# A nanobody against the helical face of a DUF2508 protein

The target was a DUF2508 family protein from Pseudomonas, or possibly one domain of it. The site spanned two helical stretches and the loop between them, where aromatic and aliphatic side chains lay among charged ones.

Target sequence: MSRTERINRELAHNARLFAEADRLDVQAYELLNTDHVDDDRLALFSQAKQLANEKYLEARNDWLRIKQLMDRGD

Starting nanobody: QLQLVESGGGLVQAGGSLRLSCTASGRYDDIGWFRQGPGKEREFVALIKASNGRTYYADSVKGRFTISRDNAKNTLYLQMNSLKSEDTAVYYCAAAVEVRSTGELVFYWGKGTRVTVSS

In silico complex, binder last:
Amino acid sequence: MSRTERINRELAHNARLFAEADRLDVQAYELLNTDHVDDDRLALFSQAKQLANEKYLEARNDWLRIKQLMDRGD
Amino acid sequence: QLQLVESGGGLVQAGGSLRLSCTASGRYDDIGWFRQGPGKEREFVALIKASNGRTYYADSVKGRFTISRDNAKNTLYLQMNSLKSEDTAVYYCAAAVEVRSTGELVFYWGKGTRVTVSS
């Protein structure tokens, strides 16, 4: 596998991580779409947002790793 | 403590329009509107994610209500069009703020502004 092919694979995987983070975030807001928003519902929203934020951090850290690989002069 | 002050509530005829405002005293991660109608539980209306400006709406208000903000004034708006009697409620501004140590969102609430839609 060429360096270019390897980097493109890494970028494609990274794009999927960001897409999953966005999906989790949107799903968190869906938890609010009800006519009964009590404290339990708000706690579920908070937990769902924390999961989305964790995935987003994973995606950002992976992006930084890929950027460092590209910058090392390959 | 984050403070939220709503305004713009009032009496309006069905089919009419009204614009609500909410001024926030600090930063937030999410801000929006909830409402509680007579004899009903609190329900979601609309929310903005502060970091990217993405908006979310309850199905019952999509196409009729528009949430927006003016970041320079730290002010949130709800433009309500095509109002119906079932929109009669106390409207609450609410903001979520992430606690850095735990990552949990804490909600702060305004005192509410009353909207009455007459037939």

All structures and changes in binding described here were computed, and none was measured. Numbering runs sequentially along each chain and follows no antibody scheme. Residues belong to the binder unless assigned to the target.

In the starting model, Asp30, Leu47, Lys49 and Tyr56 surrounded target Tyr29. Leu105 and Phe107, in the third binding loop, together covered target Leu42, Phe45, Ser46 and Lys49. Framework residues met the target's connecting loop, with Arg42 hydrogen-bonded, backbone to backbone, to target Val37. Each variant was made from the best design so far, the incumbent, and compared with it.

## The binder's loops along the helices

Asp30Gln/Val99Pro, set against the starting design, was predicted to bind more weakly. Asp30 had formed a hydrogen bond to target Tyr29 and a salt bridge to target Lys49, while Val99 had no steady partner. The variant could not be placed reliably, so either the lost charge or a proline-constrained loop may have been responsible.

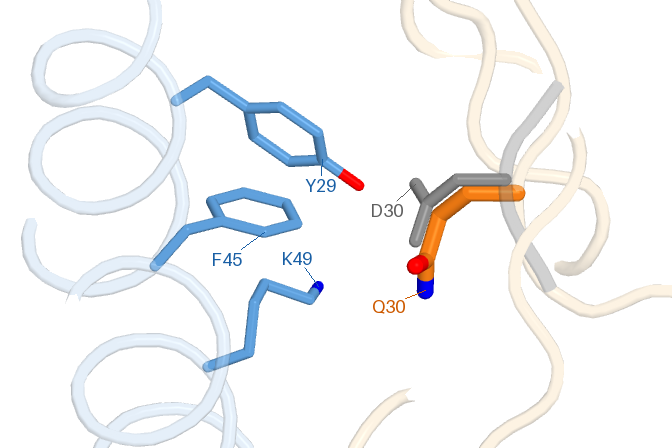
Asp30Gln is shown with the old side chain in gray, the new one in orange, and target Tyr29, Phe45 and Lys49 in blue. The close-ups each come from a single predicted structure, whose polar contacts are dashed; the text goes by what most predictions agree on, which may be fewer bonds.

In silico, Arg54Ile/Glu98Gln lowered affinity for the target. Arg54 had paired with target Asp22, a salt bridge that isoleucine cannot make, and Glu98 had only grazed target Asn53. No dependable model emerged to show which change mattered.

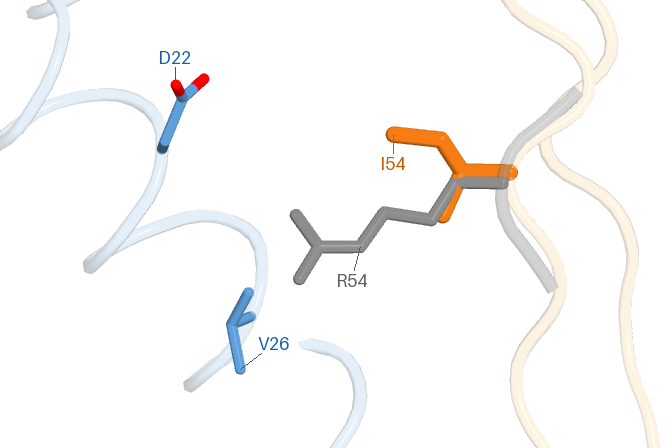
Arg54Ile is shown beside target Asp22 and Val26.

Grafting Asp30Trp/Lys49Leu/Thr102Ser/Phe107Val onto the incumbent greatly loosened its predicted grip and left its position uncertain. The mutations removed the charges that had paired with target Lys49 and Asp25, along with the ring that had covered target Leu42 and Phe45. These losses seemed likelier causes than the small change at peripheral Thr102.

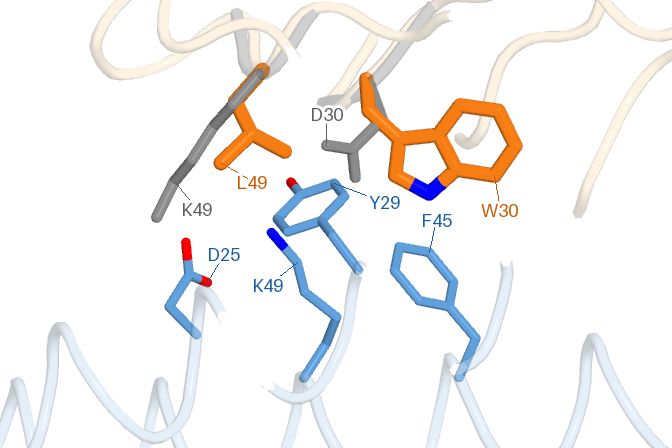
Asp30Trp and Lys49Leu are overlaid on the earlier pose, with target Asp25, Tyr29, Phe45 and Lys49.

When Tyr56Trp/Gly103Phe/Leu105His/Phe107Met was introduced, the computed verdict for binding was severe impairment. Leu105 and Phe107 had both rested on target Phe45, and a polar histidine and a flexible methionine may have fitted it poorly. Without a trustworthy structure, the added bulk at positions 56 and 103 remained equally suspect.

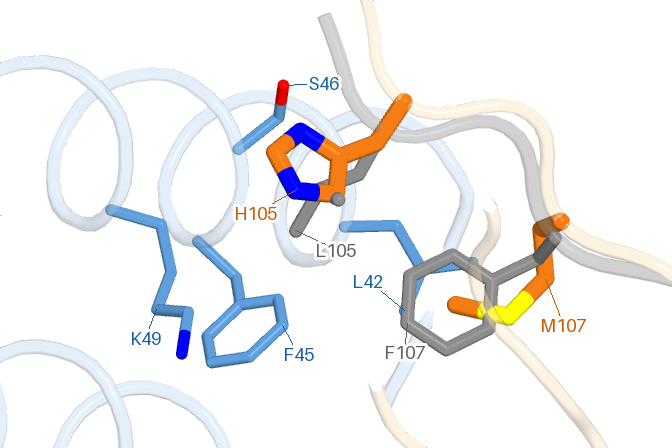
Leu105His and Phe107Met are overlaid on the earlier pose, with target Leu42, Phe45, Ser46 and Lys49.

The Asp30Gln/Arg54Ser/Glu98Phe variant was predicted to leave the binder far less able to bind. It gave up the charges facing target Lys49 and Asp22, which may have cost more than a ring at position 98 could repay. Its new contacts could not be established.

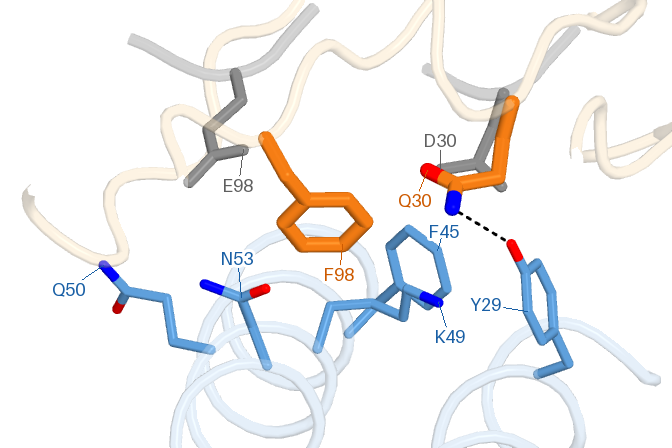
Asp30Gln and Glu98Phe are shown with target Tyr29, Phe45, Lys49, Gln50 and Asn53.

## Around target Asp25, Tyr29 and Lys49

Asp30Gln/Lys49Arg was stronger in predicted binding than the incumbent, still the starting design, and replaced it. Gln30 lost the salt bridge but kept the hydrogen bond to target Tyr29 and reached target Phe45. Arg49 retained the pairing with target Asp25, though not lysine's packing. Elsewhere, Tyr56 gained a hydrogen bond to target Asp25, and Phe34 settled against target Leu42. Glutamine at position 30 was therefore acceptable, at least alongside Arg49.

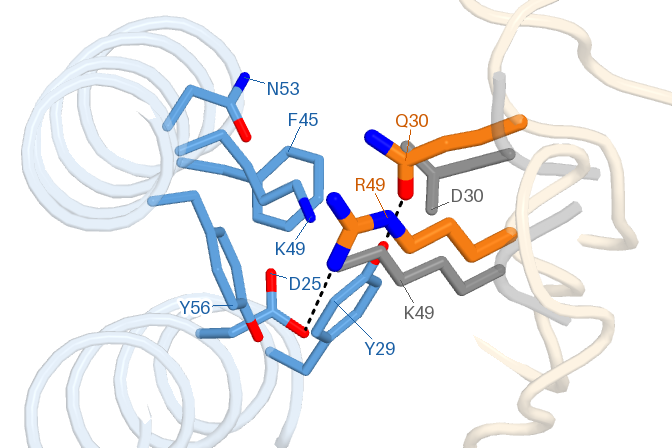
Lys49Arg and Asp30Gln are shown among target Asp25, Tyr29, Phe45 and Lys49.

By calculation, Tyr56Arg/Gly103Ser/Glu104Thr sharply lowered affinity. Arg56 stayed against target Tyr29 and replaced the hydrogen bond to target Asp25 with a salt bridge. Ser103 leaned on target Gln50, and Thr104 remained marginal. These apparently sound contacts did not explain the decline.

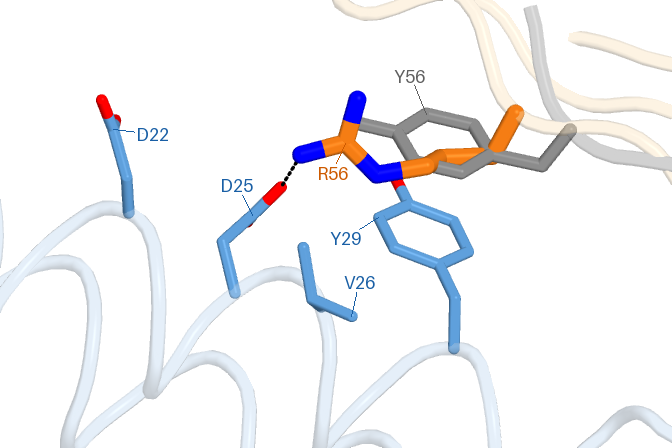
Tyr56Arg is shown facing target Asp22, Asp25, Val26 and Tyr29.

Grafting Gln30Glu/Arg54Ile/Glu98Phe onto the incumbent improved its modelled grip, and all three mutations were carried forward. Glu30 restored the salt bridge to target Lys49 while keeping the hydrogen bond to target Tyr29. Phe98 lay against target Lys49 and Asn53, whereas Ile54 gave up the link to target Asp22. Both had appeared in rejected variants, which suggested that their effect depended on context, perhaps on the longer acid at position 30.

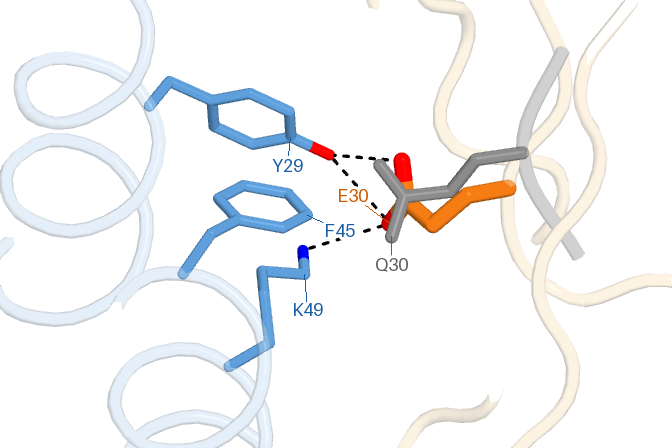
Gln30Glu is shown with target Tyr29, Phe45 and Lys49.

## The surfaces of target Phe45 and Tyr29

With Gly103Lys/Phe107Ser introduced, the predicted verdict was a large impairment of binding, and no settled arrangement was found. Serine was probably too small and polar to replace the ring over target Leu42 and Phe45, although lysine at position 103, near target Gln50, could also have contributed.

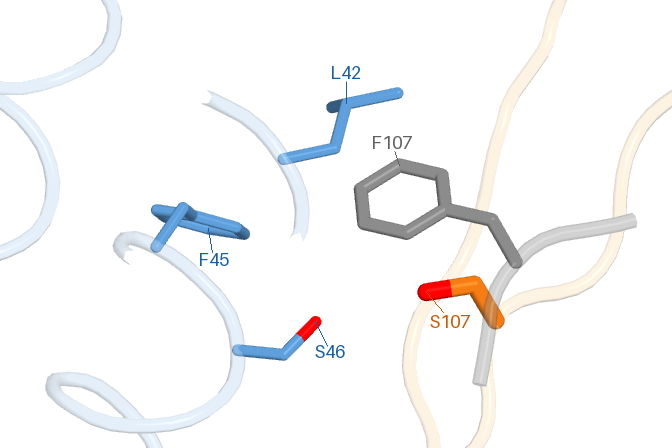
Phe107Ser is shown beside target Leu42, Phe45 and Ser46.

The Glu30Thr/Tyr56Arg/Phe98Leu/Leu105Pro variant was expected to be much less able to bind. Glu30, Phe98 and Leu105 had all touched target Lys49, and Tyr56 had engaged target Asp25 and Tyr29. Proline may also have distorted the backbone that bonded to target Ser46, but the model was too uncertain to tell.

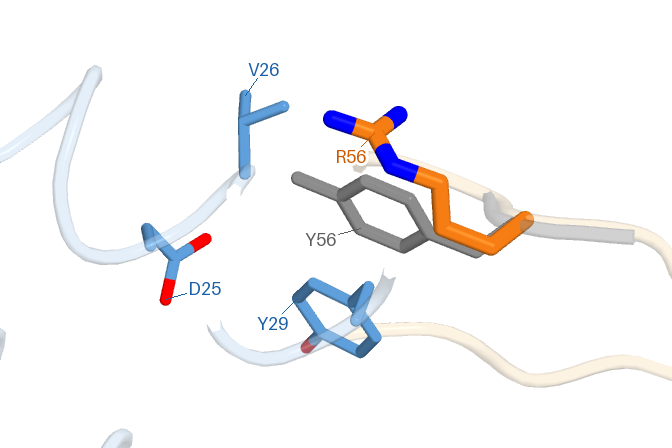
Tyr56Arg is overlaid on the earlier pose, with target Asp25, Val26 and Tyr29.

Leu47Ile/Leu105Phe was roughly equivalent in predicted binding to the incumbent, which stayed. Both positions lost touch with target Phe45, but Ile47 still met target Tyr29, and Phe105 kept its contacts with target Ser46 and Lys49. New packing of Glu30 against target Phe45 and a backbone hydrogen bond from Gly103 to target Gln50 may have offset the losses.

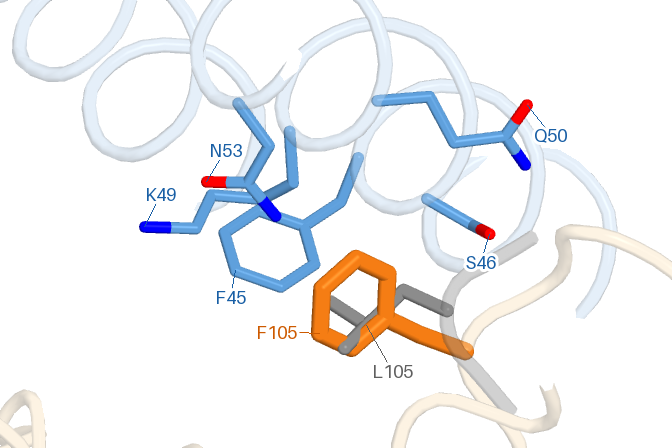
Leu105Phe is shown with target Phe45, Ser46, Lys49, Gln50 and Asn53.

In silico, Glu30Ile/Tyr56Phe/Phe98Asn/Glu104Gln reduced affinity. Ile30 touched target Phe45 and Lys49 but could make neither of glutamate's polar bonds. Phe56 lacked the hydroxyl that had reached target Asp25, Asn98 had no steady partner, and Gln104 stayed peripheral. Nonpolar contact apparently did not make up for the combined losses.

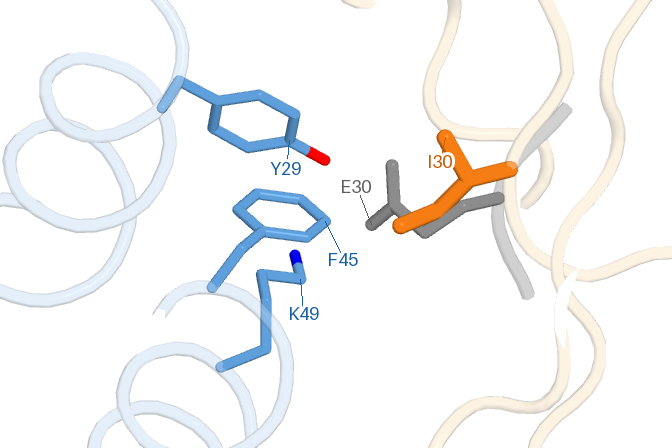
Glu30Ile is shown beside target Tyr29, Phe45 and Lys49.

Adding Tyr56Ala/Leu105His to the incumbent markedly loosened its computed grip, and no credible complex resulted. Alanine removed the ring that had met target Tyr29, while histidine put a polar group where leucine had met target Phe45. Packing on both aromatic residues plausibly suffered at once.

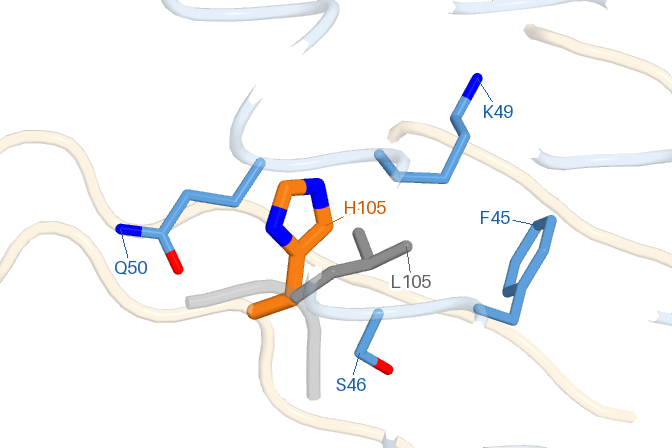
Leu105His is overlaid on the earlier pose, with target Phe45, Ser46, Lys49 and Gln50.

## The polar rim and the third binding loop

When Arg49Lys/Ile54Arg/Phe98Glu/Arg100Ala was introduced, the computed verdict for binding was improvement, and this became the incumbent. The first three mutations restored starting residues. Lys49 kept the salt bridge to target Asp25, while Arg54 and Glu98 merely brushed target Val26 and Asn53, respectively. Position 100 had no steady contact before or after. With Phe98's packing and Tyr56's hydrogen bond gone, the contacts did not account for the gain. Removing Arg100 may have altered the loop's shape or charge balance.

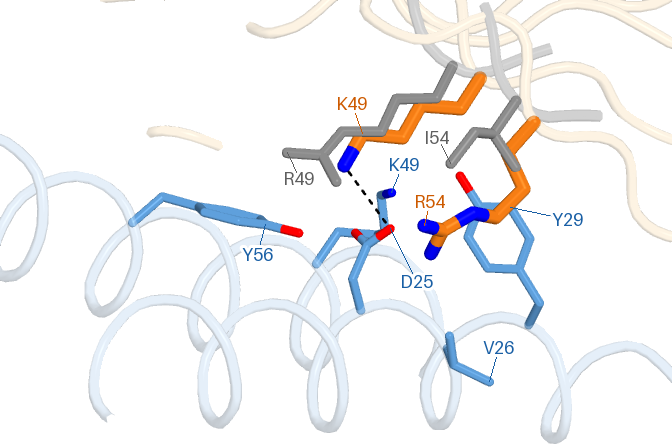
Arg49Lys and Ile54Arg are shown with target Asp25, Val26, Tyr29, Lys49 and Tyr56.

The Leu105Val/Phe107Leu variant was predicted to be far less able to bind and could not be positioned with confidence. Both replacements were hydrophobic but smaller than the side chains that had covered target Leu42 and Phe45. This suggested that the patch required reach and shape as well as nonpolar character.

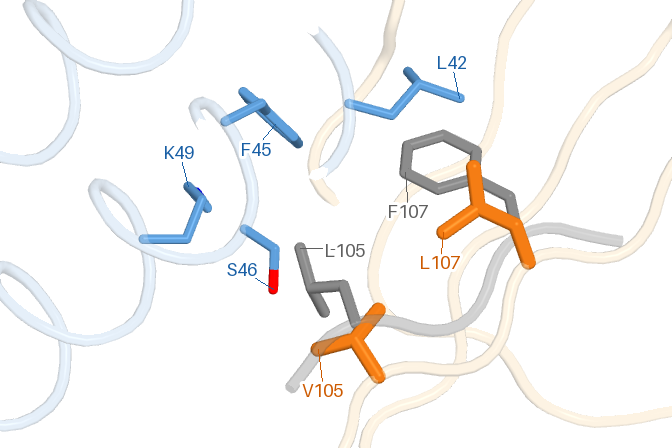
Leu105Val and Phe107Leu are overlaid on the earlier pose, with target Leu42, Phe45, Ser46 and Lys49.

Gly103Ile/Phe107Leu, compared with the incumbent, was much weaker in modelled binding. Leu107 lost contact with target Leu42 and Phe45 and only skimmed target Ser46, to which Leu105 lost its backbone hydrogen bond. Ile103 gained packing against target Gln50 and Glu54, but new contacts at the rim seemed a poor exchange for those at the centre.

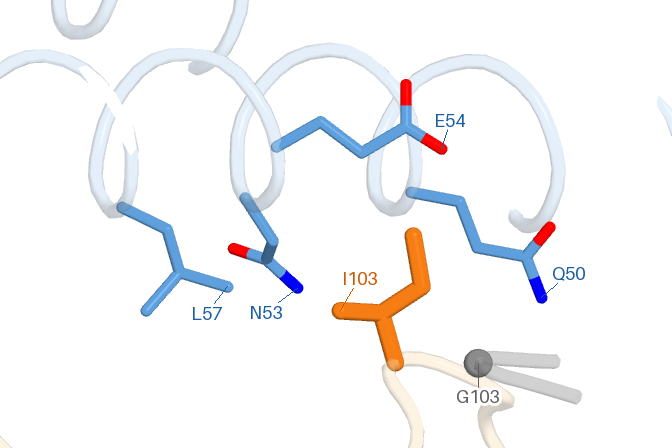
Gly103Ile is shown beside target Gln50, Asn53, Glu54 and Leu57.

In the calculations, Tyr56Met/Leu105Asn lowered affinity. Met56 still lay against target Tyr29. Asn105 preserved the backbone bond to target Ser46 but lost leucine's packing on target Phe45 and Lys49, a plausible cost of a polar side chain here. Framework contacts also rearranged, so the cause remained uncertain.

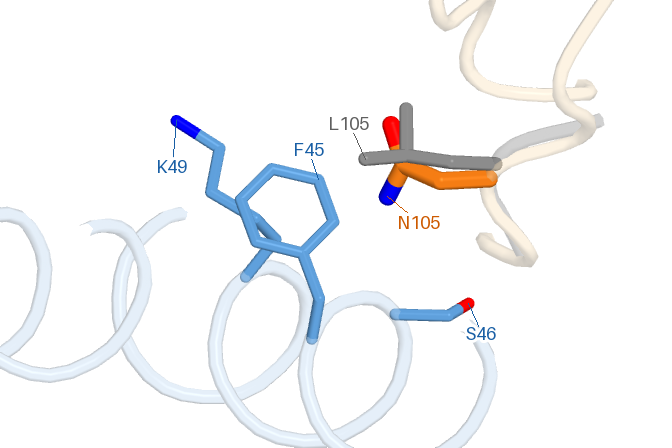
Leu105Asn is shown with target Phe45, Ser46 and Lys49.

Grafting Glu30Asp/Glu98Gln onto the incumbent greatly weakened its predicted hold. Asp30 kept its contacts with target Tyr29 but lost the salt bridge to target Lys49, and Gln98 lost a faint contact with target Asn53. The shorter acid may have had difficulty reaching both partners. It had managed this in the starting design, however, so the loss of charge at position 98 could not be discounted.

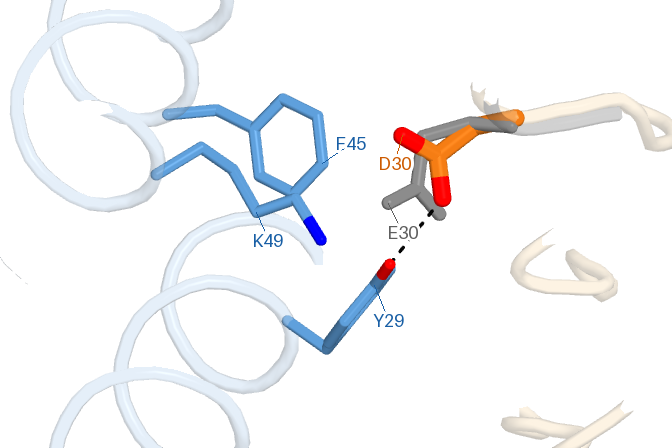
Glu30Asp is shown among target Tyr29, Phe45 and Lys49.

With Ile31Met/Lys49Arg/Glu98Tyr/Phe107Val introduced, the modelled verdict was severe impairment. The binder moved to another surface: Arg49 paired with target Asp71 and Asp74, Tyr98 met target Leu64, and Val107 met target Phe18 and Trp63. Position 31 still had no steady partner. Loss of the Phe107 ring may have helped release the original site.

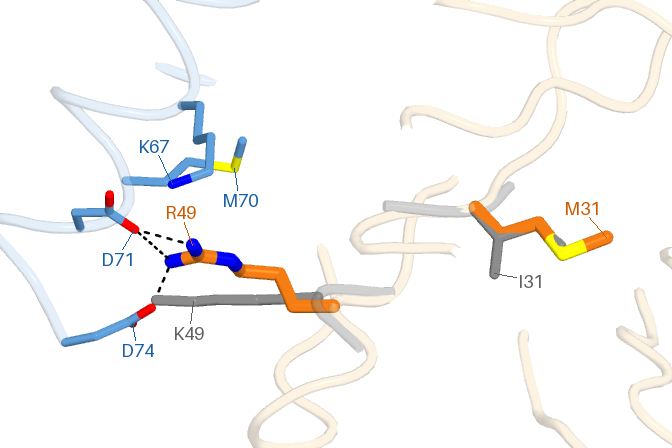
Lys49Arg and Ile31Met are shown with the old binder overlaid on the new pose, near target Lys67, Met70, Asp71 and Asp74.

## The interface as a whole

The best design overall was the incumbent produced by Arg49Lys/Ile54Arg/Phe98Glu/Arg100Ala.

Final sequence: QLQLVESGGGLVQAGGSLRLSCTASGRYDEIGWFRQGPGKEREFVALIKASNGRTYYADSVKGRFTISRDNAKNTLYLQMNSLKSEDTAVYYCAAAVEVASTGELVFYWGKGTRVTVSS

After the reversions, it differed from the start only by Asp30Glu/Arg100Ala. Its predicted binding was far better, although the modelled interface was only moderately certain and neither mutation was tested alone.

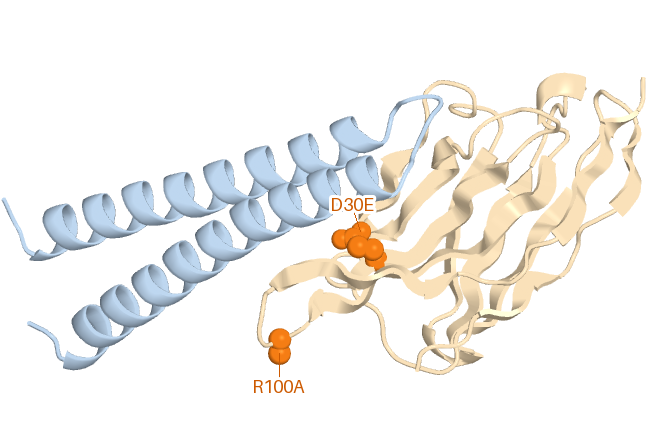
The final complex is shown with the target in pale blue, the binder in pale orange, and side chains that differ from the start as orange spheres.

The predictions favored large hydrophobic side chains over target Leu42 and Phe45. Every variant that replaced Phe107 fared far worse, though each carried other mutations. Position 105 suited leucine and tolerated phenylalanine alongside Leu47Ile, with its backbone bonded to target Ser46 in both cases.

Around target Tyr29, the predictions favored glutamate at position 30, which also paired with target Lys49, together with an aliphatic residue at 47 and tyrosine at 56. Lysine or arginine at 49 complemented target Asp25. Phe34, Glu41 through Phe44, and Asp59 met the target's connecting loop and its surroundings, but were never varied. At the rim, the preferred design carried Arg54, Glu98 and Ala100, none of them in firm contact.

The changes to avoid, on these predictions, were loss of the ring at 107, smaller or polar residues or proline at 105, nonpolar residues at 30, and replacement of Tyr56 or Gly103. Extra contacts at the rim were no reliable guide to better predicted binding, and every accepted variant kept Tyr56, Leu105 and Phe107 against the target's aromatic residues.